Designing an antibody against a DUF2442 protein

The target is a DUF2442 domain-containing protein from Thiodictyon, possibly one domain of a longer chain. The site combines several strands, the loops between them and a stretch near the N-terminus.

Target sequence: MTGSVKGKAVHFDDRFLHVELEDGRIISTPMLWYTDLQSATMRELKNCVFICHGTGIEWPDLDYHLSIESMLAFHSERQAA

Starting antibody Fv: VH: QVQLKQSDAELVKPGASVKISCKASGYTSDEDFDHWVKQKPEQGLDWIGYILLETGKTKYNEKFKDKVTLTADKSSSTASMHLNSLTSEDSAVYFCKRDEAIGEYWGQGTTLTVSS VL: DILMTQSHKFMSTSVGDRVSITCKASQDLSGLFAWYQQKPGRSPKVLIYSIYNRDTGVPDRFTGSGSGTDFTLTISNVQSEDLTDYFCQQLFSSPLTFGVGTKLELK

A model of the two together, with the target as the first chain:
Amino acid sequence: MTGSVKGKAVHFDDRFLHVELEDGRIISTPMLWYTDLQSATMRELKNCVFICHGTGIEWPDLDYHLSIESMLAFHSERQAA
Amino acid sequence: QVQLKQSDAELVKPGASVKISCKASGYTSDEDFDHWVKQKPEQGLDWIGYILLETGKTKYNEKFKDKVTLTADKSSSTASMHLNSLTSEDSAVYFCKRDEAIGEYWGQGTTLTVSS
Amino acid sequence: DILMTQSHKFMSTSVGDRVSITCKASQDLSGLFAWYQQKPGRSPKVLIYSIYNRDTGVPDRFTGSGSGTDFTLTISNVQSEDLTDYFCQQLFSSPLTFGVGTKLELK
Repeated sequence: MTGSVKGKAVHFDDRFLHVELEDGRIISTPMLWYTDLQSATMRELKNCVFICHGTGIEWPDLDYHLSIESMLAFHSERQAA
Repeated sequence: QVQLKQSDAELVKPGASVKISCKASGYTSDEDFDHWVKQKPEQGLDWIGYILLETGKTKYNEKFKDKVTLTADKSSSTASMHLNSLTSEDSAVYFCKRDEAIGEYWGQGTTLTVSS
Repeated sequence: DILMTQSHKFMSTSVGDRVSITCKASQDLSGLFAWYQQKPGRSPKVLIYSIYNRDTGVPDRFTGSGSGTDFTLTISNVQSEDLTDYFCQQLFSSPLTFGVGTKLELK
């Protein structure tokens, strides 16, 4: 049985999305992976909230939802259209 | 241990307004969602919307957008739902729910009866 | 709106059995999904979040599985207190819709 991955804080910069976890780890993934976030304003990006008991992130202004556990998964090919 | 206490049952007439409150005790959190859910007798659950206590940001199910207004008072850890222009279709049990990193908590429910 | 379909409103079982309750979403939820139990006259209680994760205090006999659009709550060794209502909810897109529920009853 694996425990859940719950976020505590979201940070970002030009290059990375950073999610701080409740257990103290930080997951960082390239911002370039998230097409829907690339066109957002800084205000829209900063307006994010945790959902699904802390295991997901919603950007309400973008109607975009991200599973934190999906950030831990490595794929040789990122999800593409 | 977190507890959510909702206001008492209400019996109101059609056309009136009502305010249902939901107060948390047992902890403090800066980023609590307070969700509201409607359940008519012997029926399923309808998500009404949420309010973030820290910022007052709301999101509404479009079905309830003209019926419901959500407010919050962070200093007392209280969220409130205002229902306007009541009809018999608004008779239901209304639940508040707080979702936070360490758990999910539900209020005891508030029964609203709209009757002439 | 995302439609959450629980195809069986009622299911019959016996104490000690294994039963599986299903929920189907009208689109991929990226795992943002939960199962709830509700006893008569009580508030709902979350059992499983993010498809697989039991909430604190939920017995091991409850397990969640599924992916994409198809989700299953399995109860092994059904107990008498398990004979109640179960709802699924999607947490992917507003409005955060619920399934209509499945009532588990004694055969």

All structures and binding effects described here are computed, not measured. Numbering runs sequentially along each chain and follows no antibody scheme. Each variant is compared with the parent, the best design so far, and its substitutions are kept only where stated.

1. What does light-chain Phe33 to Leu do? This CDR-L1 residue only grazes target Cys52. Result: Predicted affinity falls, and the variant has no reliable pose. So faint a contact hardly explains the loss; the ring may instead support the loop from within.

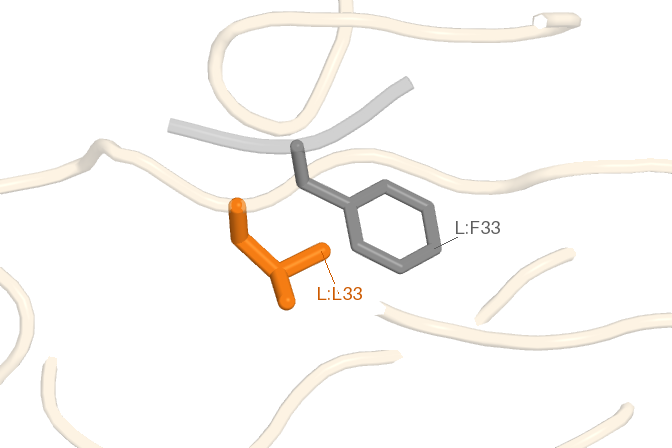
Light-chain Phe33 to Leu, with no target residue near enough to draw; close-ups show old side chains gray, new ones orange and target residues blue. Here and below, any dashes link polar atoms that lie close in one sampled model; some don't hold up in repeat predictions, and the text doesn't count them.

2. What if heavy-chain Asp99 to Gly accompanies light-chain Phe33 to Leu? Asp99, in CDR-H3, hydrogen-bonds to the backbone of target His53, while Phe33 brushes Cys52. Result: The pair ranks lower, again with an uncertain placement. Leu33 is unfavorable alone, so the glycine's share is unknown.

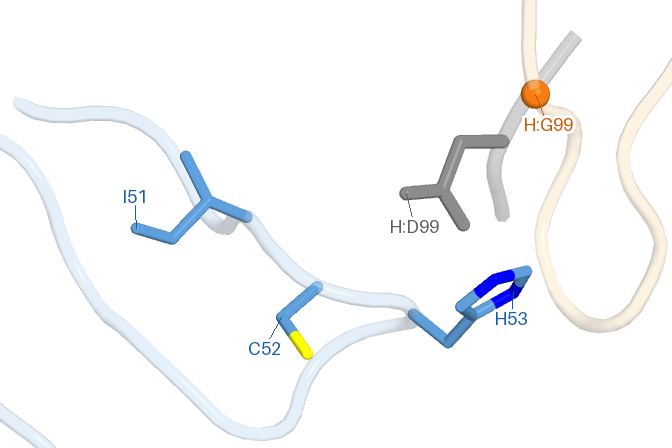
Heavy-chain Asp99 to Gly near target Ile51, Cys52 and His53.

3. How does light-chain Ser50 to Arg fare? The CDR-L2 serine hydrogen-bonds to target Thr55. Result: The substitution is predicted to impair binding, and no dependable pose emerges. A long, charged side chain probably fits poorly where a small hydroxyl meets the target.

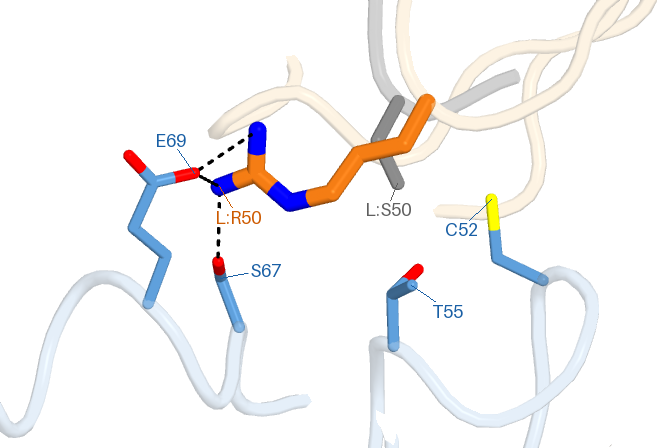
Light-chain Ser50 to Arg near target Cys52, Thr55, Ser67 and Glu69.

4. What follows from light-chain Tyr49 to Gln? This framework tyrosine hydrogen-bonds to target Ser4 and lies against Ser4, Lys6, His53 and Thr55. Result: The variant underperforms in silico and cannot be placed with confidence. Glutamine can form hydrogen bonds, but likely cannot replace the ring's broad surface.

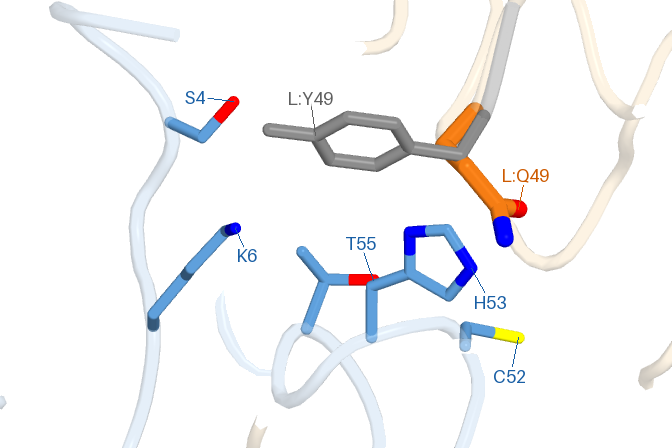
Light-chain Tyr49 to Gln among target Ser4, Lys6, His53 and Thr55.

5. What happens with heavy-chain Lys57 to Gln and Asp99 to Phe? Lys57, in CDR-H2, rests on target Pro60 and forms a salt bridge with Asp61; Asp99 bonds to the His53 backbone. Result: Predicted affinity is about unchanged. Gln57 keeps the Pro60 contact and hydrogen-bonds to target Asn47 and Asp61, while Phe99 only skims Cys52 and His53. Either both are tolerated or their effects cancel.

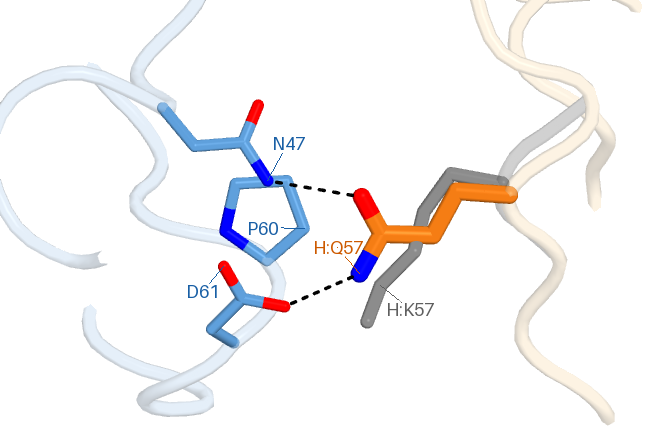
Heavy-chain Lys57 to Gln beside target Asn47, Pro60 and Asp61.

6. What do heavy-chain Ala101 to Arg and light-chain Ser94 to Thr do together? Ala101, in CDR-H3, has faint contact with target Lys6, Glu22 and His53; Ser94, in CDR-L3, has no lasting contact. Result: The variant ranks far higher and becomes the parent. Arg101 forms a salt bridge with Glu22, lies against Lys8 and Phe50, and hydrogen-bonds to the Gly7 backbone, while its own backbone bonds to that of Gly54. Thr94 just reaches target His65. Heavy-chain Leu52 and Lys59 gain contact with Pro60, and Lys59 pairs with target Glu58. Arginine's reach and charge offer a plausible explanation, though this variant cannot separate the two substitutions.

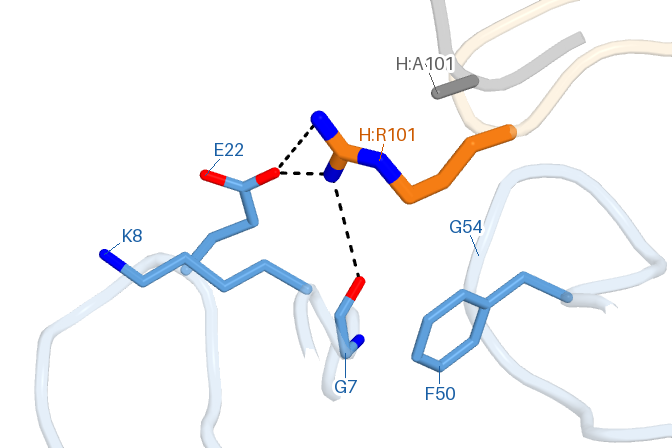
Heavy-chain Ala101 to Arg among target Gly7, Lys8, Glu22, Phe50 and Gly54.

7. What comes of heavy-chain Glu31 to Thr with Arg101 to Gln? Glu31, in CDR-H1, grazes target Val49; Arg101 engages Gly7, Lys8, Glu22, Phe50 and Gly54. Result: Predicted affinity falls sharply. Thr31 still grazes Val49, but Gln101 retains only the Gly7 and Phe50 contacts, and heavy-chain Lys59 lets go of Glu58 and Pro60. The contacts cast suspicion on position 101 without isolating it.

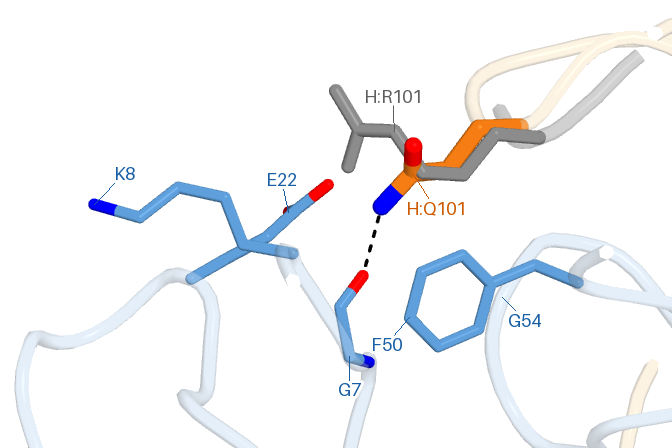
Heavy-chain Arg101 to Gln near target Gly7, Lys8, Glu22 and Phe50.

8. What is the effect of light-chain Ser50 to Thr? In this parent, the serine hydrogen-bonds to target Ser4 and Thr55 and nestles against the latter. Result: The variant ranks lower. Threonine keeps the Thr55 contacts but loses the Ser4 bond, and heavy-chain Lys59 leaves Pro60. Taken with the arginine variant, this suggests little room for anything larger than serine.

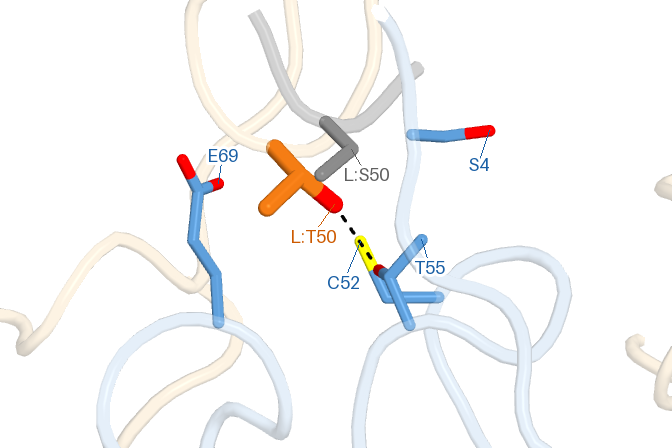
Light-chain Ser50 to Thr near target Ser4, Cys52 and Thr55.

9. What does heavy-chain Arg101 to Gln do alone? The arginine reaches from target Phe50 and Gly54 to Gly7, Lys8 and Glu22. Result: The substitution is predicted to impair binding severely. Glutamine holds Gly7 and Phe50 but loses the rest, including the salt bridge, and heavy-chain Leu52 and Lys59 lose their contacts around Pro60. This substitution suffices to explain variant 7, probably because glutamine is shorter and uncharged.

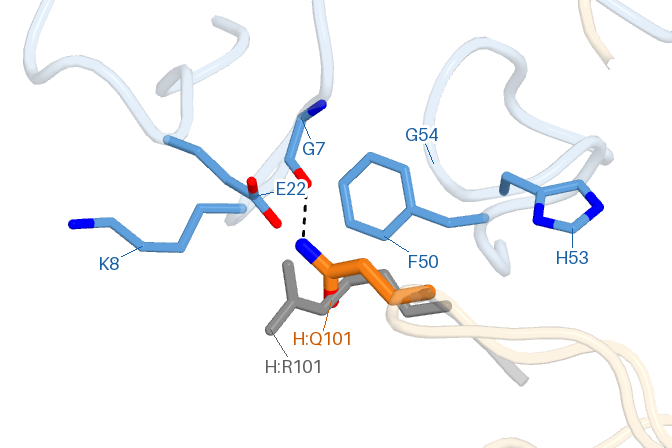
Heavy-chain Arg101 to Gln with target Gly7, Lys8, Glu22, Phe50 and Gly54.

10. How does light-chain Tyr52 to Arg compare? This CDR-L2 tyrosine leans on target Thr2. Result: The ranking is about level. Arginine trades that contact for a salt bridge with target Glu69, while heavy-chain Lys59 slips off Pro60. An exposed charge pair may gain little, since water already serves both partners well.

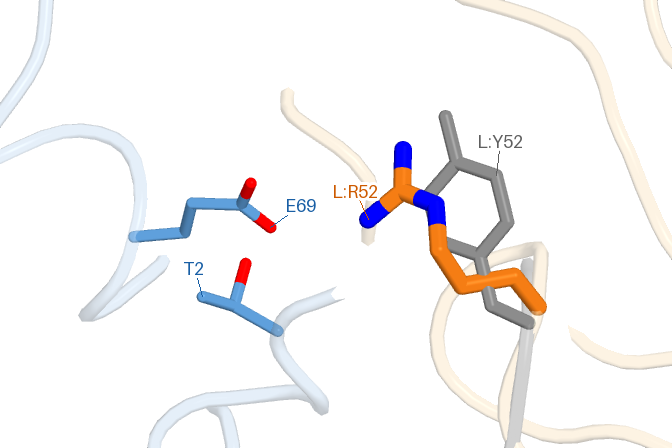
Light-chain Tyr52 to Arg with target Thr2 and Glu69.

11. What about heavy-chain Arg101 to Asn with light-chain Phe92 to Asp? Arg101 holds its network around target Glu22, and the backbone of Phe92, in CDR-L3, hydrogen-bonds to target His65. Result: The pair underperforms in silico. Asn101 keeps only Phe50, and Asp92 is left brushing His65. Heavy-chain Glu31 and Phe33 gain contact with Val49 and Pro60 respectively, as Leu52 and Lys59 lose their hold. Asparagine's short reach likely contributes, but the contacts do not explain why the drop is smaller than with glutamine.

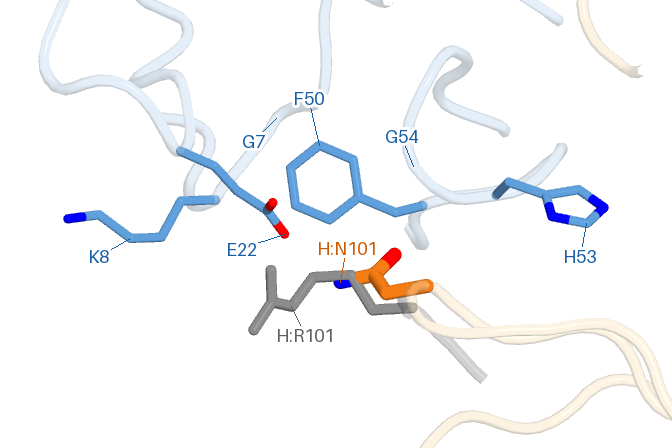
Heavy-chain Arg101 to Asn near target Gly7, Lys8, Glu22 and Phe50.

12. How do heavy-chain Arg101 to Val and Glu104 to Gly fare? Arg101 pairs with target Glu22, while Glu104, also in CDR-H3, touches and hydrogen-bonds to His53. Result: Predicted affinity falls steeply, with no trustworthy pose. Neither new side chain can hydrogen-bond, so the loop may lose two anchors, although their separate costs are unknown.

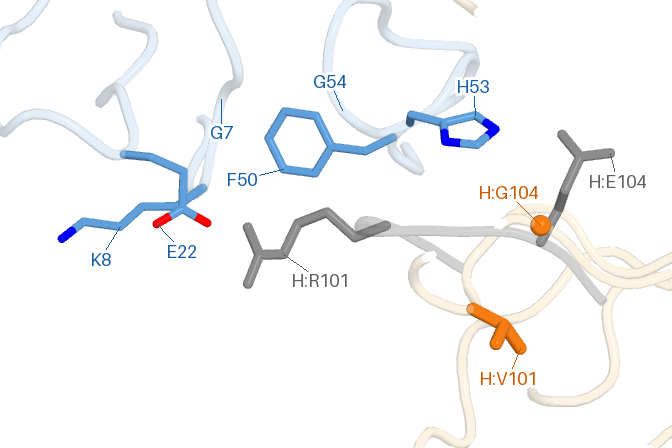
Heavy-chain Arg101 to Val and Glu104 to Gly, laid onto the parent's pose near target Glu22, Phe50 and His53.

13. What does heavy-chain Ile102 to Tyr do? This CDR-H3 isoleucine makes only glancing contact with target His53. Result: The substitution is predicted to improve binding, and the variant becomes the parent. Tyrosine lies against Lys6, Glu22 and Gly54 and hydrogen-bonds to the Gly7 backbone. Neighboring Arg101 gives up its Gly7 bond, Lys8 packing and Glu22 salt bridge, and bonds to the Lys8 backbone instead. A broad ring with a polar tip apparently fills this spot well enough to outweigh those losses.

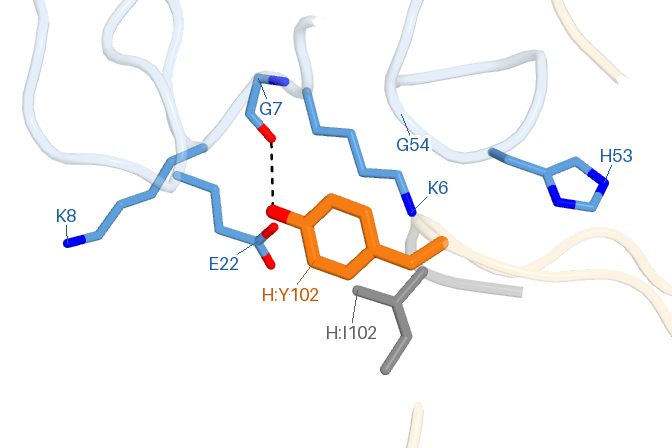
Heavy-chain Ile102 to Tyr among target Lys6, Gly7, Glu22 and Gly54.

14. What follows from heavy-chain Leu52 to Phe with Lys57 to Leu? Both CDR-H2 residues rest on target Pro60, and Lys57 also pairs with Asp61. Result: The variant ranks lower. Phe52 contacts Val49 instead, Leu57 keeps Pro60 but cannot form the salt bridge, and heavy-chain Phe33 gains Pro60. Either substitution could be responsible.

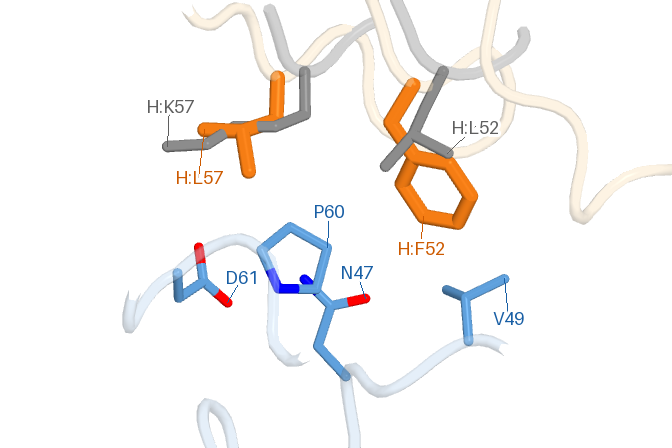
Heavy-chain Leu52 to Phe and Lys57 to Leu near target Val49, Pro60 and Asp61.

15. And heavy-chain Leu52 to Phe alone? The leucine sits against target Pro60. Result: Predicted affinity falls by a wide margin. The ring again meets Val49 instead, and may be too bulky or rigid for this space. The contacts leave unexplained why the loss is milder with Leu57 present.

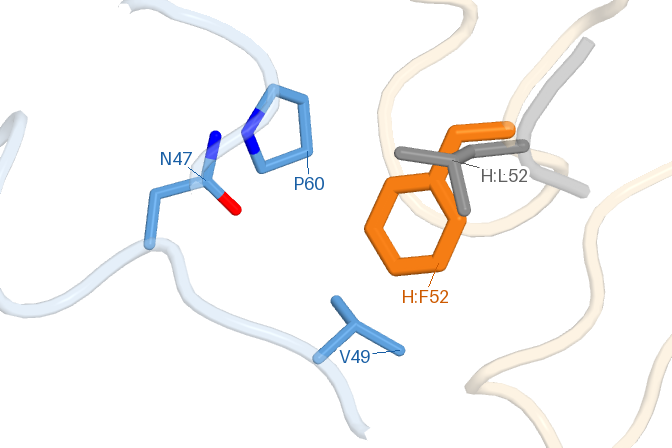
Heavy-chain Leu52 to Phe near target Asn47, Val49 and Pro60.

16. What happens with heavy-chain Glu31 to Val? The glutamate lightly brushes target Val49. Result: The variant performs much like the parent in silico. Valine makes no persistent contact, while heavy-chain Asp32 settles against Val49. Position 31 seems too peripheral to matter much.

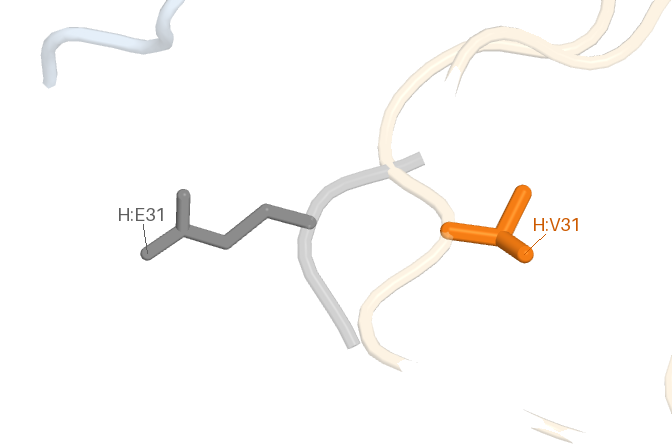
Heavy-chain Glu31 to Val, with no target residue close enough to show.

17. What do heavy-chain Glu31 to Val and Leu52 to Phe do together? Glu31 skims target Val49, and Leu52 rests on Pro60. Result: The combination ranks far lower. Both new residues touch Val49, and Phe52 and heavy-chain Phe33 touch Pro60. Arg101 regains Gly7 and Glu22, but Tyr102 loses Lys6 and Gly7, and Lys57 loses its Asp61 salt bridge. The single variants point to Phe52. Since it keeps Pro60 here, poor fit is a likelier cause than loss of that contact.

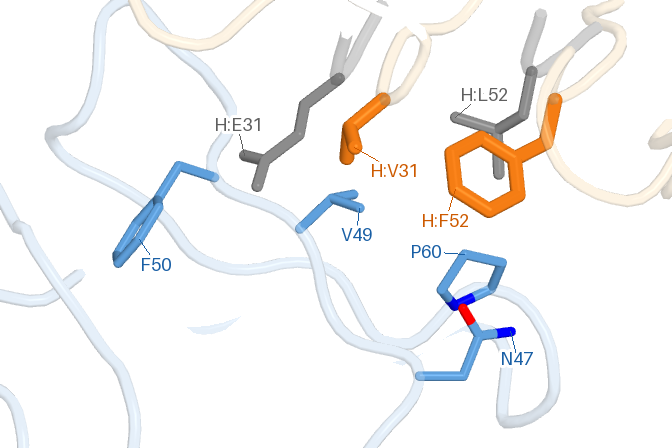
Heavy-chain Glu31 to Val and Leu52 to Phe near target Val49, Phe50 and Pro60.

The best design is variant 13, carrying heavy-chain Ala101 to Arg and Ile102 to Tyr, plus light-chain Ser94 to Thr. It ranks far higher than the start, and its predicted interface is moderately confident.

Final sequence: VH: QVQLKQSDAELVKPGASVKISCKASGYTSDEDFDHWVKQKPEQGLDWIGYILLETGKTKYNEKFKDKVTLTADKSSSTASMHLNSLTSEDSAVYFCKRDERYGEYWGQGTTLTVSS VL: DILMTQSHKFMSTSVGDRVSITCKASQDLSGLFAWYQQKPGRSPKVLIYSIYNRDTGVPDRFTGSGSGTDFTLTISNVQSEDLTDYFCQQLFSTPLTFGVGTKLELK

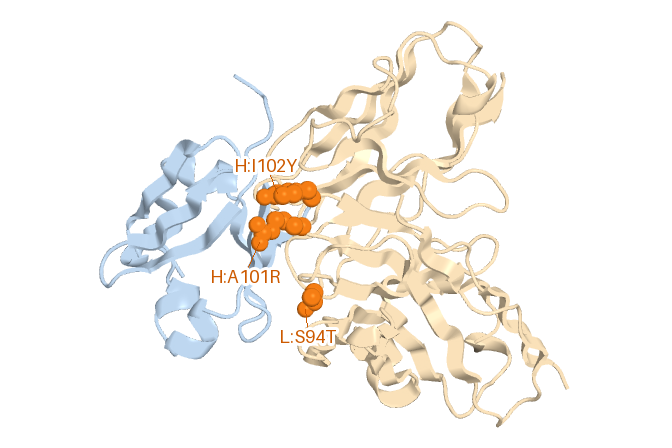
The final complex, with the target pale blue, the binder pale orange and side chains that differ from the start as orange spheres.

What does this target want from a binder? The predictions favor a CDR-H3 that reaches the patch formed by target Lys6 to Lys8, Glu22, Phe50 and Gly54. That means long, positive arginine at heavy-chain 101 and tyrosine at 102, both hydrogen-bonding to target backbone. Heavy-chain Glu104 holds His53, though it is never tested alone. Beside target Pro60, the predictions favor leucine at heavy-chain 52, with Lys57 pairing with Asp61, although glutamine may also serve at 57.

On the light chain, they favor aromatic Tyr49 across target Lys6, His53 and Thr55, a small serine at 50, and phenylalanine at 33. Thr94 hydrogen-bonds to target Asp63 in the final model, but its own contribution is untested. Heavy-chain 31 and light-chain 52 look tolerant. The predictions argue against shorter, neutral residues at heavy-chain 101, phenylalanine at heavy-chain 52, extra bulk at light-chain 50, and removing the rings at light-chain 33 and 49.